# Nanobody substitutions against a bacterial DUF5615 domain

The nanobody covered a mixed surface on a bacterial DUF5615 domain-containing protein: exposed leucines on a helix, a strand at the end of the chain, and loops bearing a tryptophan and several glutamates. All structures and binding effects described here came from model predictions and should not be taken as experimental findings.

Target sequence: MKLLLDQNLSHKLIAILESEYPGSRHVRDLQLSRADDDTVWDFAAKNGFAIVSKDADFLNRSLLKWHPPKVIQLCLGNCTTSRIREVLLKERDAIDDFFSRPEESVLILE

Starting nanobody: QVQLVETGGGLVQAGGSLRLSCATSGFTFRHRILGWYRQAPGKERELVASIINPRNTNYADSVKGRFTISRDNAKNTISLEMNSLKPDDTAVYYCNILNGLYTPLANWGQGTQVTVSS

Predicted structure:
Amino acid sequence: MKLLLDQNLSHKLIAILESEYPGSRHVRDLQLSRADDDTVWDFAAKNGFAIVSKDADFLNRSLLKWHPPKVIQLCLGNCTTSRIREVLLKERDAIDDFFSRPEESVLILE
Amino acid sequence: QVQLVETGGGLVQAGGSLRLSCATSGFTFRHRILGWYRQAPGKERELVASIINPRNTNYADSVKGRFTISRDNAKNTISLEMNSLKPDDTAVYYCNILNGLYTPLANWGQGTQVTVSS
Repeated sequence: MKLLLDQNLSHKLIAILESEYPGSRHVRDLQLSRADDDTVWDFAAKNGFAIVSKDADFLNRSLLKWHPPKVIQLCLGNCTTSRIREVLLKERDAIDDFFSRPEESVLILE
Repeated sequence: QVQLVETGGGLVQAGGSLRLSCATSGFTFRHRILGWYRQAPGKERELVASIINPRNTNYADSVKGRFTISRDNAKNTISLEMNSLKPDDTAVYYCNILNGLYTPLANWGQGTQVTVSS
């Protein structure tokens, strides 16, 4: 499964995550940094991405509209890019499980 | 299998307080959003409160300032502290995984009856 990183995450994560999450992109790399949430949502759905975000906008959208796309909600508080990397790698099995379950639309990571 | 067991309901006078508890099992609690719902006689079930973590909670307008949702990830429980209860709060209260406004993930528990007398 490939990840679409929201504007609030460092685009440098893409290089760090390449071996574990190949095909992952940042909204900056797709010229979507200034796009509204509907545009990012539709892009992720059409292109087989799960959205990774720190704010609740995509979480709330998932609760209303369901997947696709699936949403990984980071609830890490004030954190570094290194901490985000650590969580995404540590929780790889849970993320894989989440992707395989059609009855789940959002995953909370803390 | 997901299990949800609600306790703590009862009969109270208007202005009184109750604390509801929900014991859960069968899923990875820390990864999920949890909520309390209620269903009054003749009405549809409605979401009254939801929680991701202590800093991220949501409340229906009808209960804001009176109800407090909390969770204990170590015990896999959620609670609802209800203060300043009104007759309109009379309902069966249910907890569940908040998966979507229209698509709850798990089967409902038995619920716990809250009755507020005038």

Residues were numbered sequentially along each chain, without an antibody numbering scheme. At the start, the binder's CDR1 paired its backbone with the target's strand, through His31 and target Ile108, and formed salt bridges from Arg30 to target Glu91 and from Arg32 to target Glu104. Binder Ile33 and Ile52 lay against the hydrophobic patch around target Leu59 and Ile108, while CDR3 reached target Leu63, Trp66 and Glu103.

Every substitution was in the binder, and each variant was built on and compared with the incumbent, the best design up to that point.

## Gly100 to Ser and Tyr102 to Asp

With Gly100 changed to Ser and Tyr102 to Asp, recognition of the target was predicted to deteriorate. In CDR3, the glycine had only grazed target Leu63 and Trp66, and the serine now rested against Trp66. The tyrosine's light contact with target Leu64 disappeared with aspartate. A carboxylate is a poor neighbour for leucine, but either substitution could have been responsible, and the starting design remained the incumbent.

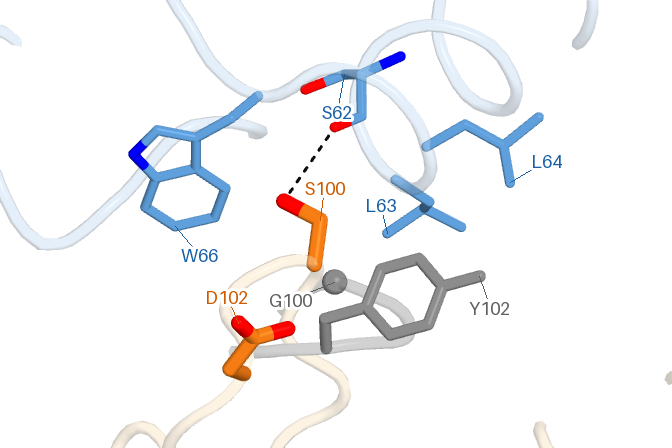
Gly100 to Ser and Tyr102 to Asp near target Leu63, Leu64 and Trp66, with old side chains in gray, new ones in orange and target residues in blue. These views use one predicted model apiece and draw its polar contacts as dashes; the text counts only contacts that most of the models share.

## Arg30 to Leu and Tyr102 to Trp

According to the structural model, Arg30 to Leu with Tyr102 to Trp greatly decreased binding. The variant could not be placed reliably on the target. Leucine could not reproduce the CDR1 salt bridge to target Glu91, and tryptophan brought a larger ring to the position beside target Leu64. Their separate costs were unknown.

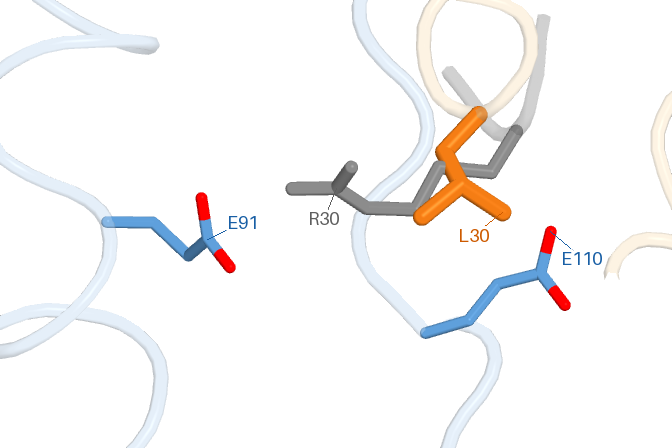
Arg30 to Leu, with target Glu91 and Glu110.

## Thr103 to Arg

For the Thr103 to Arg variant, predicted affinity improved. The CDR3 threonine had made no lasting contact, whereas arginine lay against target Trp66. Its flat, positively charged guanidinium group suits an aromatic ring, so a cation–π interaction was a plausible explanation.

Binder His31, Gly100 and Leu101 also gained hydrogen bonds to target Ile108, Ser105 and Lys65, respectively, although binder Ile33 drew away from target Leu63 and binder Ile52 from target Leu59. This variant became the incumbent.

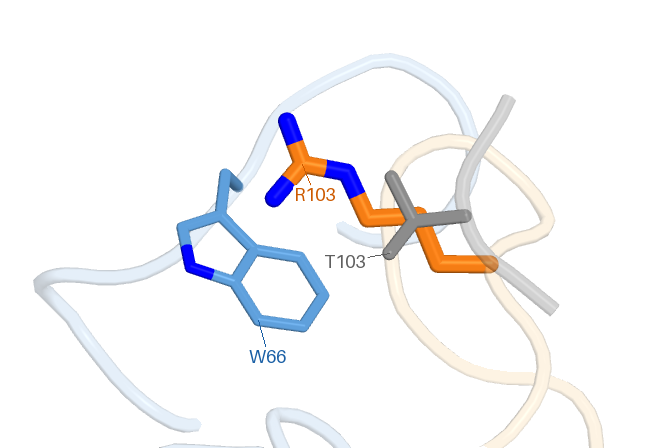
Thr103 to Arg beside target Trp66.

## Gly100 to Tyr

Next came Gly100 to Tyr, which hurt predicted binding badly. In the incumbent, the glycine's backbone formed a hydrogen bond with target Ser105; with tyrosine, the model found no dependable binding arrangement. The loop may have lacked room for a ring, or needed a backbone conformation that glycine adopts most easily.

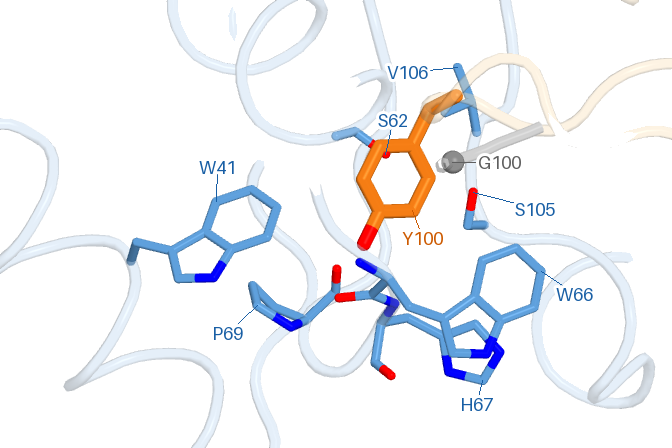
Gly100 to Tyr laid onto the earlier design's pose, near target Ser62, Trp66 and Ser105.

## Arg103 to Phe

When Arg103 became Phe, modelled recognition deteriorated sharply. Phenylalanine still met target Trp66, and binder Ile33 recovered contact with target Leu59 and Leu63. However, the hydrogen bonds that binder His31 and Leu101 had gained with arginine were lost. Contact with the tryptophan was apparently insufficient, which suggested that arginine's charge or reach mattered.

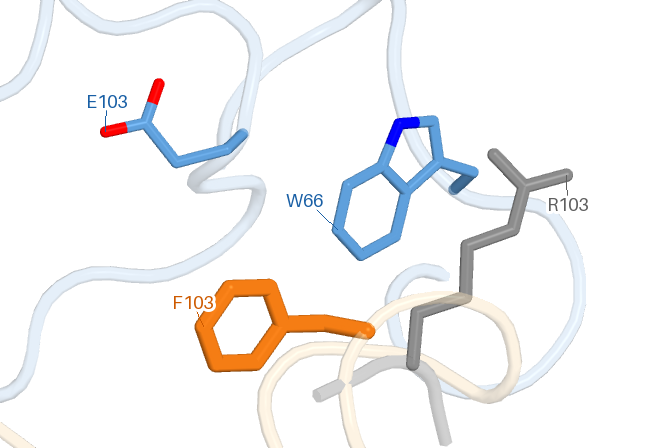
Arg103 to Phe, with target Trp66 and Glu103.

## Tyr102 to Ile

The model indicated that Tyr102 to Ile greatly decreased binding. In this incumbent, the tyrosine lay against target Leu63 and shared a backbone hydrogen bond with it. Isoleucine kept the position hydrophobic, yet the complex became uncertain. Its branching close to the backbone may have disturbed the loop, or the broad aromatic face may have been needed.

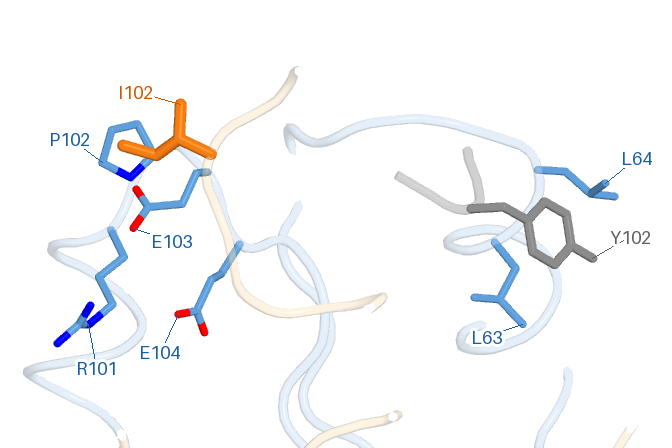
Tyr102 to Ile laid onto the earlier design's pose, near target Leu63 and Leu64.

## Ile52 to Leu and Gly100 to Asp

For the variant combining Ile52 to Leu with Gly100 to Asp, predicted affinity declined steeply. The CDR2 isoleucine had rested against target Ile108, and the glycine had bonded to target Ser105, but no trustworthy placement emerged for the variant. Aspartate added both bulk and negative charge near target Glu104, a possible penalty that could not be separated from the leucine's effect.

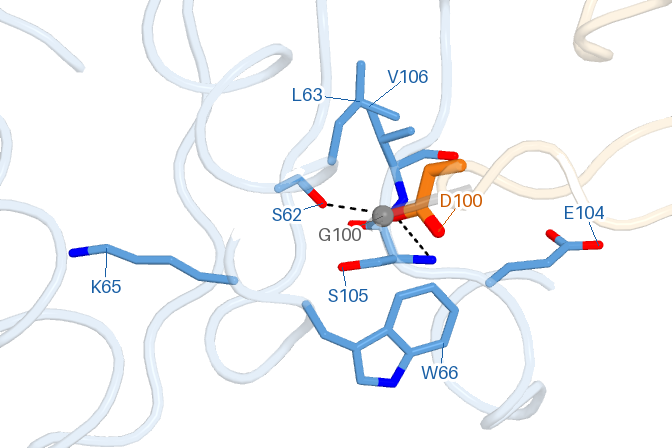
Gly100 to Asp, with target Leu63, Trp66, Glu104 and Ser105.

## Ile33 to Thr

Ile33 to Thr did severe harm to predicted binding. The CDR1 isoleucine had leaned on target Ile108, while the smaller, more polar threonine held no consistent contact. The whole binder shifted, and its His31 lost both the contact with target Leu107 and the hydrogen bonds to target Ile108.

New contacts from binder Gly26 to target Arg101, and from binder Thr28 to target Ala94 and Asp97, did not compensate. The isoleucine probably helped hold CDR1 in register with the target's strand.

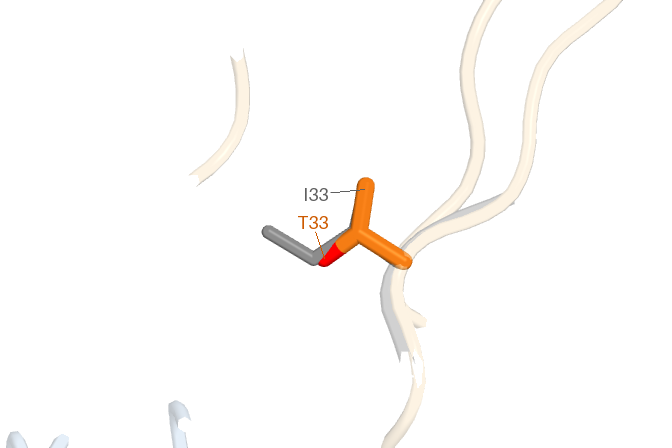
Ile33 to Thr, with the old binder laid onto the new pose and no target residue close enough to be drawn.

## Tyr102 to Glu and Leu105 to Lys

With Tyr102 changed to Glu and Leu105 to Lys, recognition was expected to deteriorate drastically. The tyrosine had contacted target Leu63 and the leucine target Glu103; afterwards, the binder had no well-defined position. Lysine might have seemed a good partner for that glutamate, but the pair also put a charge beside the helix leucines, and neither effect was isolated.

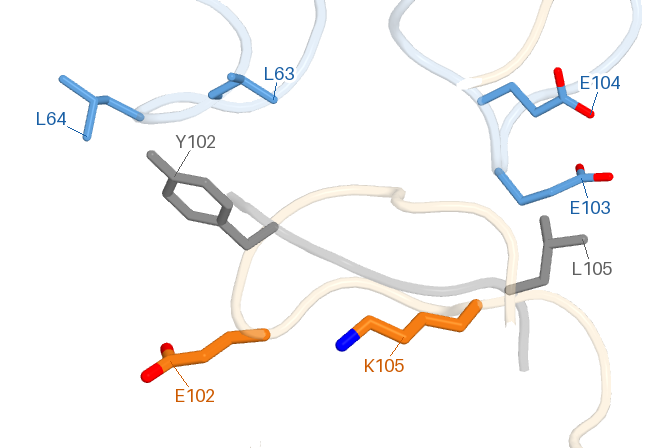
Tyr102 to Glu and Leu105 to Lys laid onto the earlier design's pose, near target Leu63, Leu64, Glu103 and Glu104.

## Gly100 to Phe

According to the model, Gly100 to Phe decreased binding by a wide margin. As with tyrosine, a loop that had bonded to target Ser105 gave way to an unresolved complex. Phenylalanine lacks tyrosine's hydroxyl, so ring bulk or the loss of glycine's flexibility was the likelier common cause.

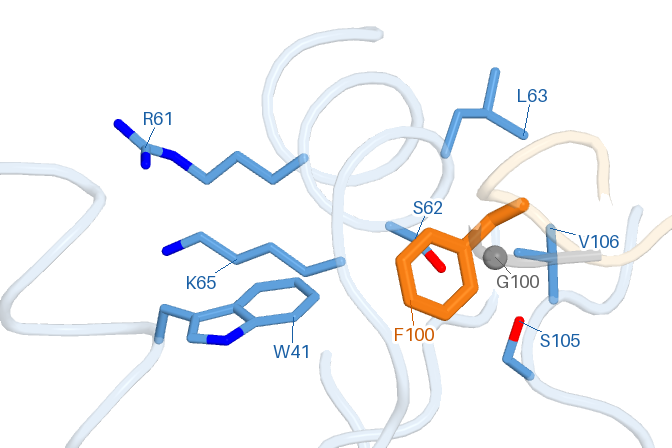
Gly100 to Phe laid onto the earlier design's pose, near target Ser62, Leu63 and Ser105.

## Gly26 to Phe and Gly100 to Ala

For Gly26 to Phe together with Gly100 to Ala, computed affinity fell heavily. Gly26, in CDR1, had skimmed target Arg101, and Gly100 had bonded to target Ser105; neither replacement kept a stable contact. Binder Asn99 also lost its hydrogen bond to Ser105, and binder Leu101 lost its hold on target Lys65. These losses around position 100 hinted that even a methyl group unsettled CDR3, though Phe26 may have contributed.

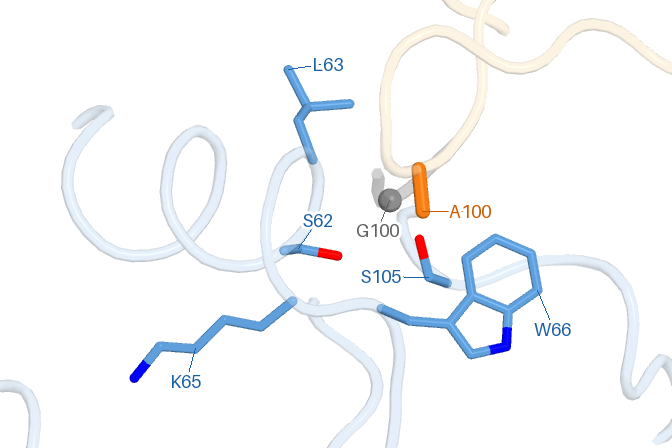
Gly100 to Ala, with target Lys65, Trp66 and Ser105.

## Asn99 to Tyr

Next came Asn99 to Tyr, which helped predicted binding. The CDR3 asparagine had touched target Trp66 and Glu104 and bonded to the backbone of target Glu103 and Ser105. Tyrosine kept the first two contacts but gave up those hydrogen bonds, and the ones gained earlier by binder His31, Gly100 and Leu101 also went.

In exchange, binder Ile33 and Leu101 settled against target Leu63, and binder Ile52 against target Leu59. A broader ring beside the tryptophan and closer hydrophobic packing seemed to outweigh the lost polar contacts. The new incumbent carried Tyr99 and Arg103.

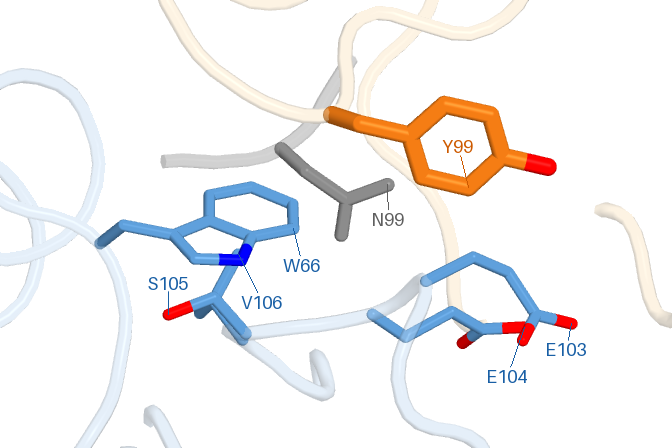
Asn99 to Tyr, with target Trp66, Glu103, Glu104 and Ser105.

## Tyr99 to Val and Arg103 to Lys

When Tyr99 became Val and Arg103 became Lys, predicted recognition deteriorated greatly. Both original residues had lain against target Trp66, and without them the model could not settle on a binding mode. Valine removed the ring, while lysine kept the charge but not the flat guanidinium group. The pairing left open whether lysine alone would have been tolerated.

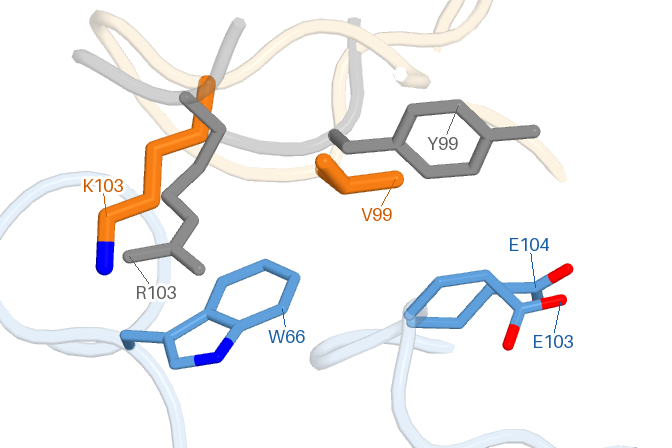
Tyr99 to Val and Arg103 to Lys, with target Trp66, Glu103 and Glu104.

## Ile52 to Leu

In the structural model, Ile52 to Leu on its own strongly decreased binding. Leucine kept the contact with target Ile108 but traded target Leu59 for Cys75. Relief of a like-charge approach between binder Arg32 and target Arg101 did not offset this. Since the two side chains are isomers, shape probably mattered here, with isoleucine better able to span Leu59 and Ile108.

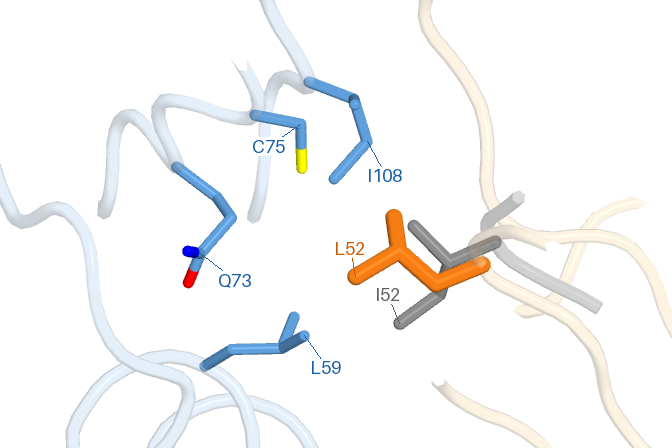
Ile52 to Leu, with target Leu59, Cys75 and Ile108.

## Asn53 to Tyr

For the Asn53 to Tyr variant, predicted affinity declined sharply. The CDR2 asparagine had been in marginal contact with target Cys75, whereas tyrosine reached Glu110, the target's last residue. That exchange did not explain so large a loss.

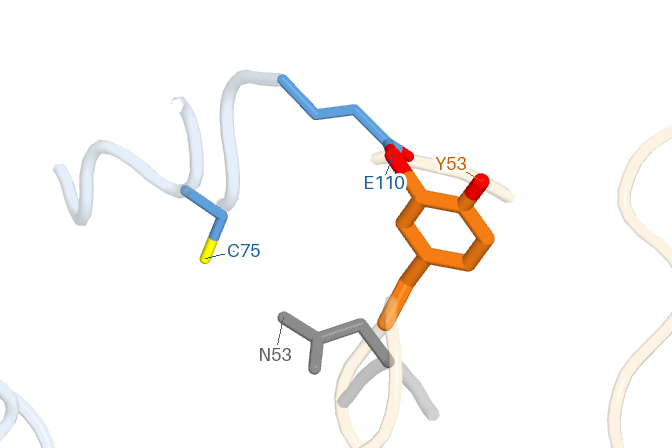
Asn53 to Tyr, with target Cys75 and Glu110.

## Gly26 to Thr and Asn53 to Tyr

Gly26 to Thr with Asn53 to Tyr hurt modelled binding severely. Gly26 had no persistent target contact in the incumbent and Asn53 only brushed target Cys75, yet the variant could not be positioned with any certainty. Tyr53 alone had already been costly, so threonine's share was unclear.

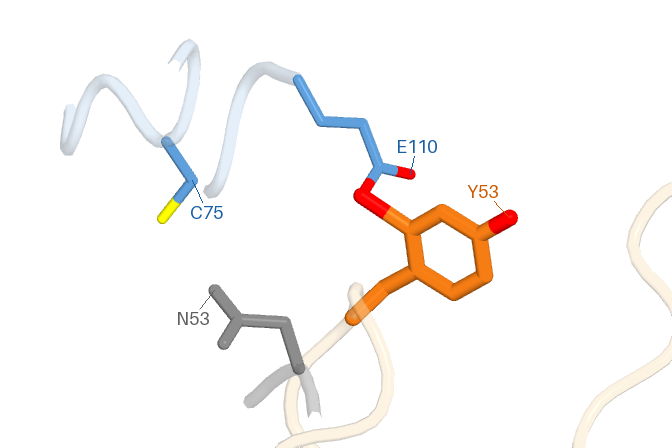
Asn53 to Tyr in the variant with Thr26, near target Cys75 and Glu110.

## Ile33 to Pro and Leu101 to Met

With Ile33 changed to Pro and Leu101 to Met, recognition was predicted to deteriorate greatly. Proline kept target Ile108 but exchanged target Leu63 for Val106. In CDR3, Leu101 had covered target Leu63 and Leu64 and formed a backbone hydrogen bond with Leu63, which methionine only grazed. Binder Leu98 moved against Leu63, but both substitutions had loosened the grip on this helix, a likely reason for their combined cost.

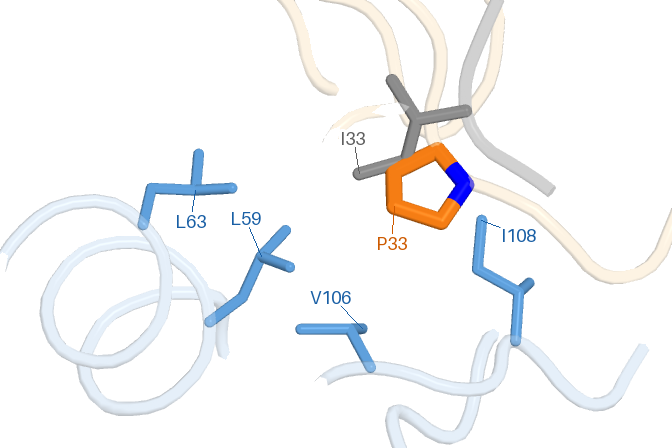
Ile33 to Pro, with target Leu59, Leu63, Val106 and Ile108.

## Asn53 to Tyr and Leu105 to Pro

According to the structural model, Asn53 to Tyr with Leu105 to Pro increased binding. Tyr53 again reached target Glu110 in place of the faint contact with Cys75. Neither leucine nor proline at binder position 105 held a regular target contact, but binder Leu98 now lay against target Leu63.

Because Tyr53 alone had fared much worse on the same incumbent, proline made the difference, perhaps by restraining CDR3 in a favorable shape. Proline was not tried alone, so whether the tyrosine helped beside it remained unknown. Both substitutions passed into the incumbent.

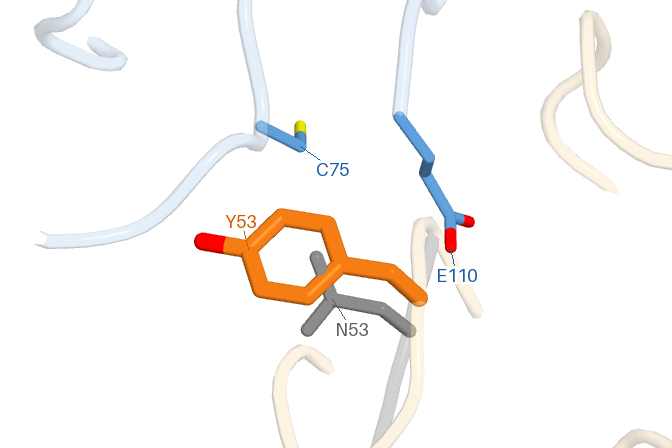
Asn53 to Tyr in the variant with Pro105, near target Cys75 and Glu110.

## Arg103 to Ser

For the Arg103 to Ser variant, computed affinity dropped steeply. Serine still touched target Trp66, but binder Ile33 lost contact with target Leu59. As with phenylalanine, an uncharged residue beside the tryptophan could not stand in for arginine, consistent with a role for its long, cationic side chain.

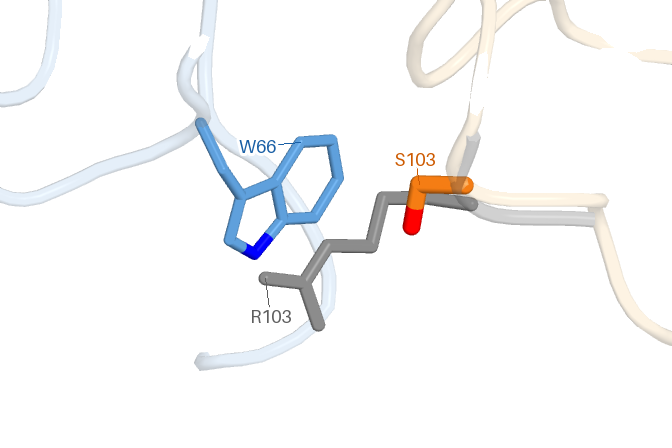
Arg103 to Ser beside target Trp66.

## The best design and what the target favored

The best design carried Asn53 to Tyr, Asn99 to Tyr, Thr103 to Arg and Leu105 to Pro. It was predicted to bind far better than the starting nanobody, and its interface was modelled with confidence.

Final nanobody: QVQLVETGGGLVQAGGSLRLSCATSGFTFRHRILGWYRQAPGKERELVASIIYPRNTNYADSVKGRFTISRDNAKNTISLEMNSLKPDDTAVYYCNILYGLYRPPANWGQGTQVTVSS

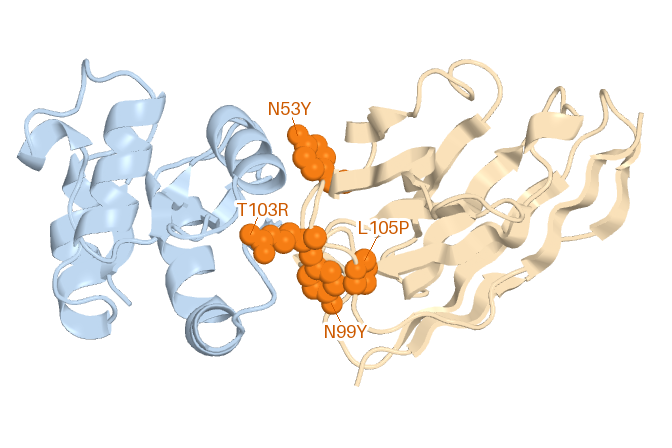
The whole final complex, with the target in pale blue, the binder in pale orange and side chains that differ from the start as orange spheres.

The predictions favored close hydrophobic cover of target Leu59, Leu63, Leu64 and Ile108, supplied by isoleucines at binder positions 33 and 52 and by Leu98, Leu101 and Tyr102. Target Trp66 was best served by an aromatic tyrosine at binder position 99 and arginine at 103. Binder His31 paired with the target's strand, flanked by arginines at 30 and 32 facing target Glu91 and Glu104, although none of these three was varied alone. In CDR3, the model also preferred glycine at 100 and, alongside Tyr53, proline at 105.

The substitutions the predictions most clearly advised against were rings at binder position 100, polar threonine at 33, leucine at 52, isoleucine at 102, uncharged residues at 103, and Tyr53 without Pro105. Acidic residues at 100 and 102 also fared poorly, though only in paired substitutions. Overall, the model favored side chains shaped to fit the leucine patch and the tryptophan, even at the cost of some hydrogen bonds.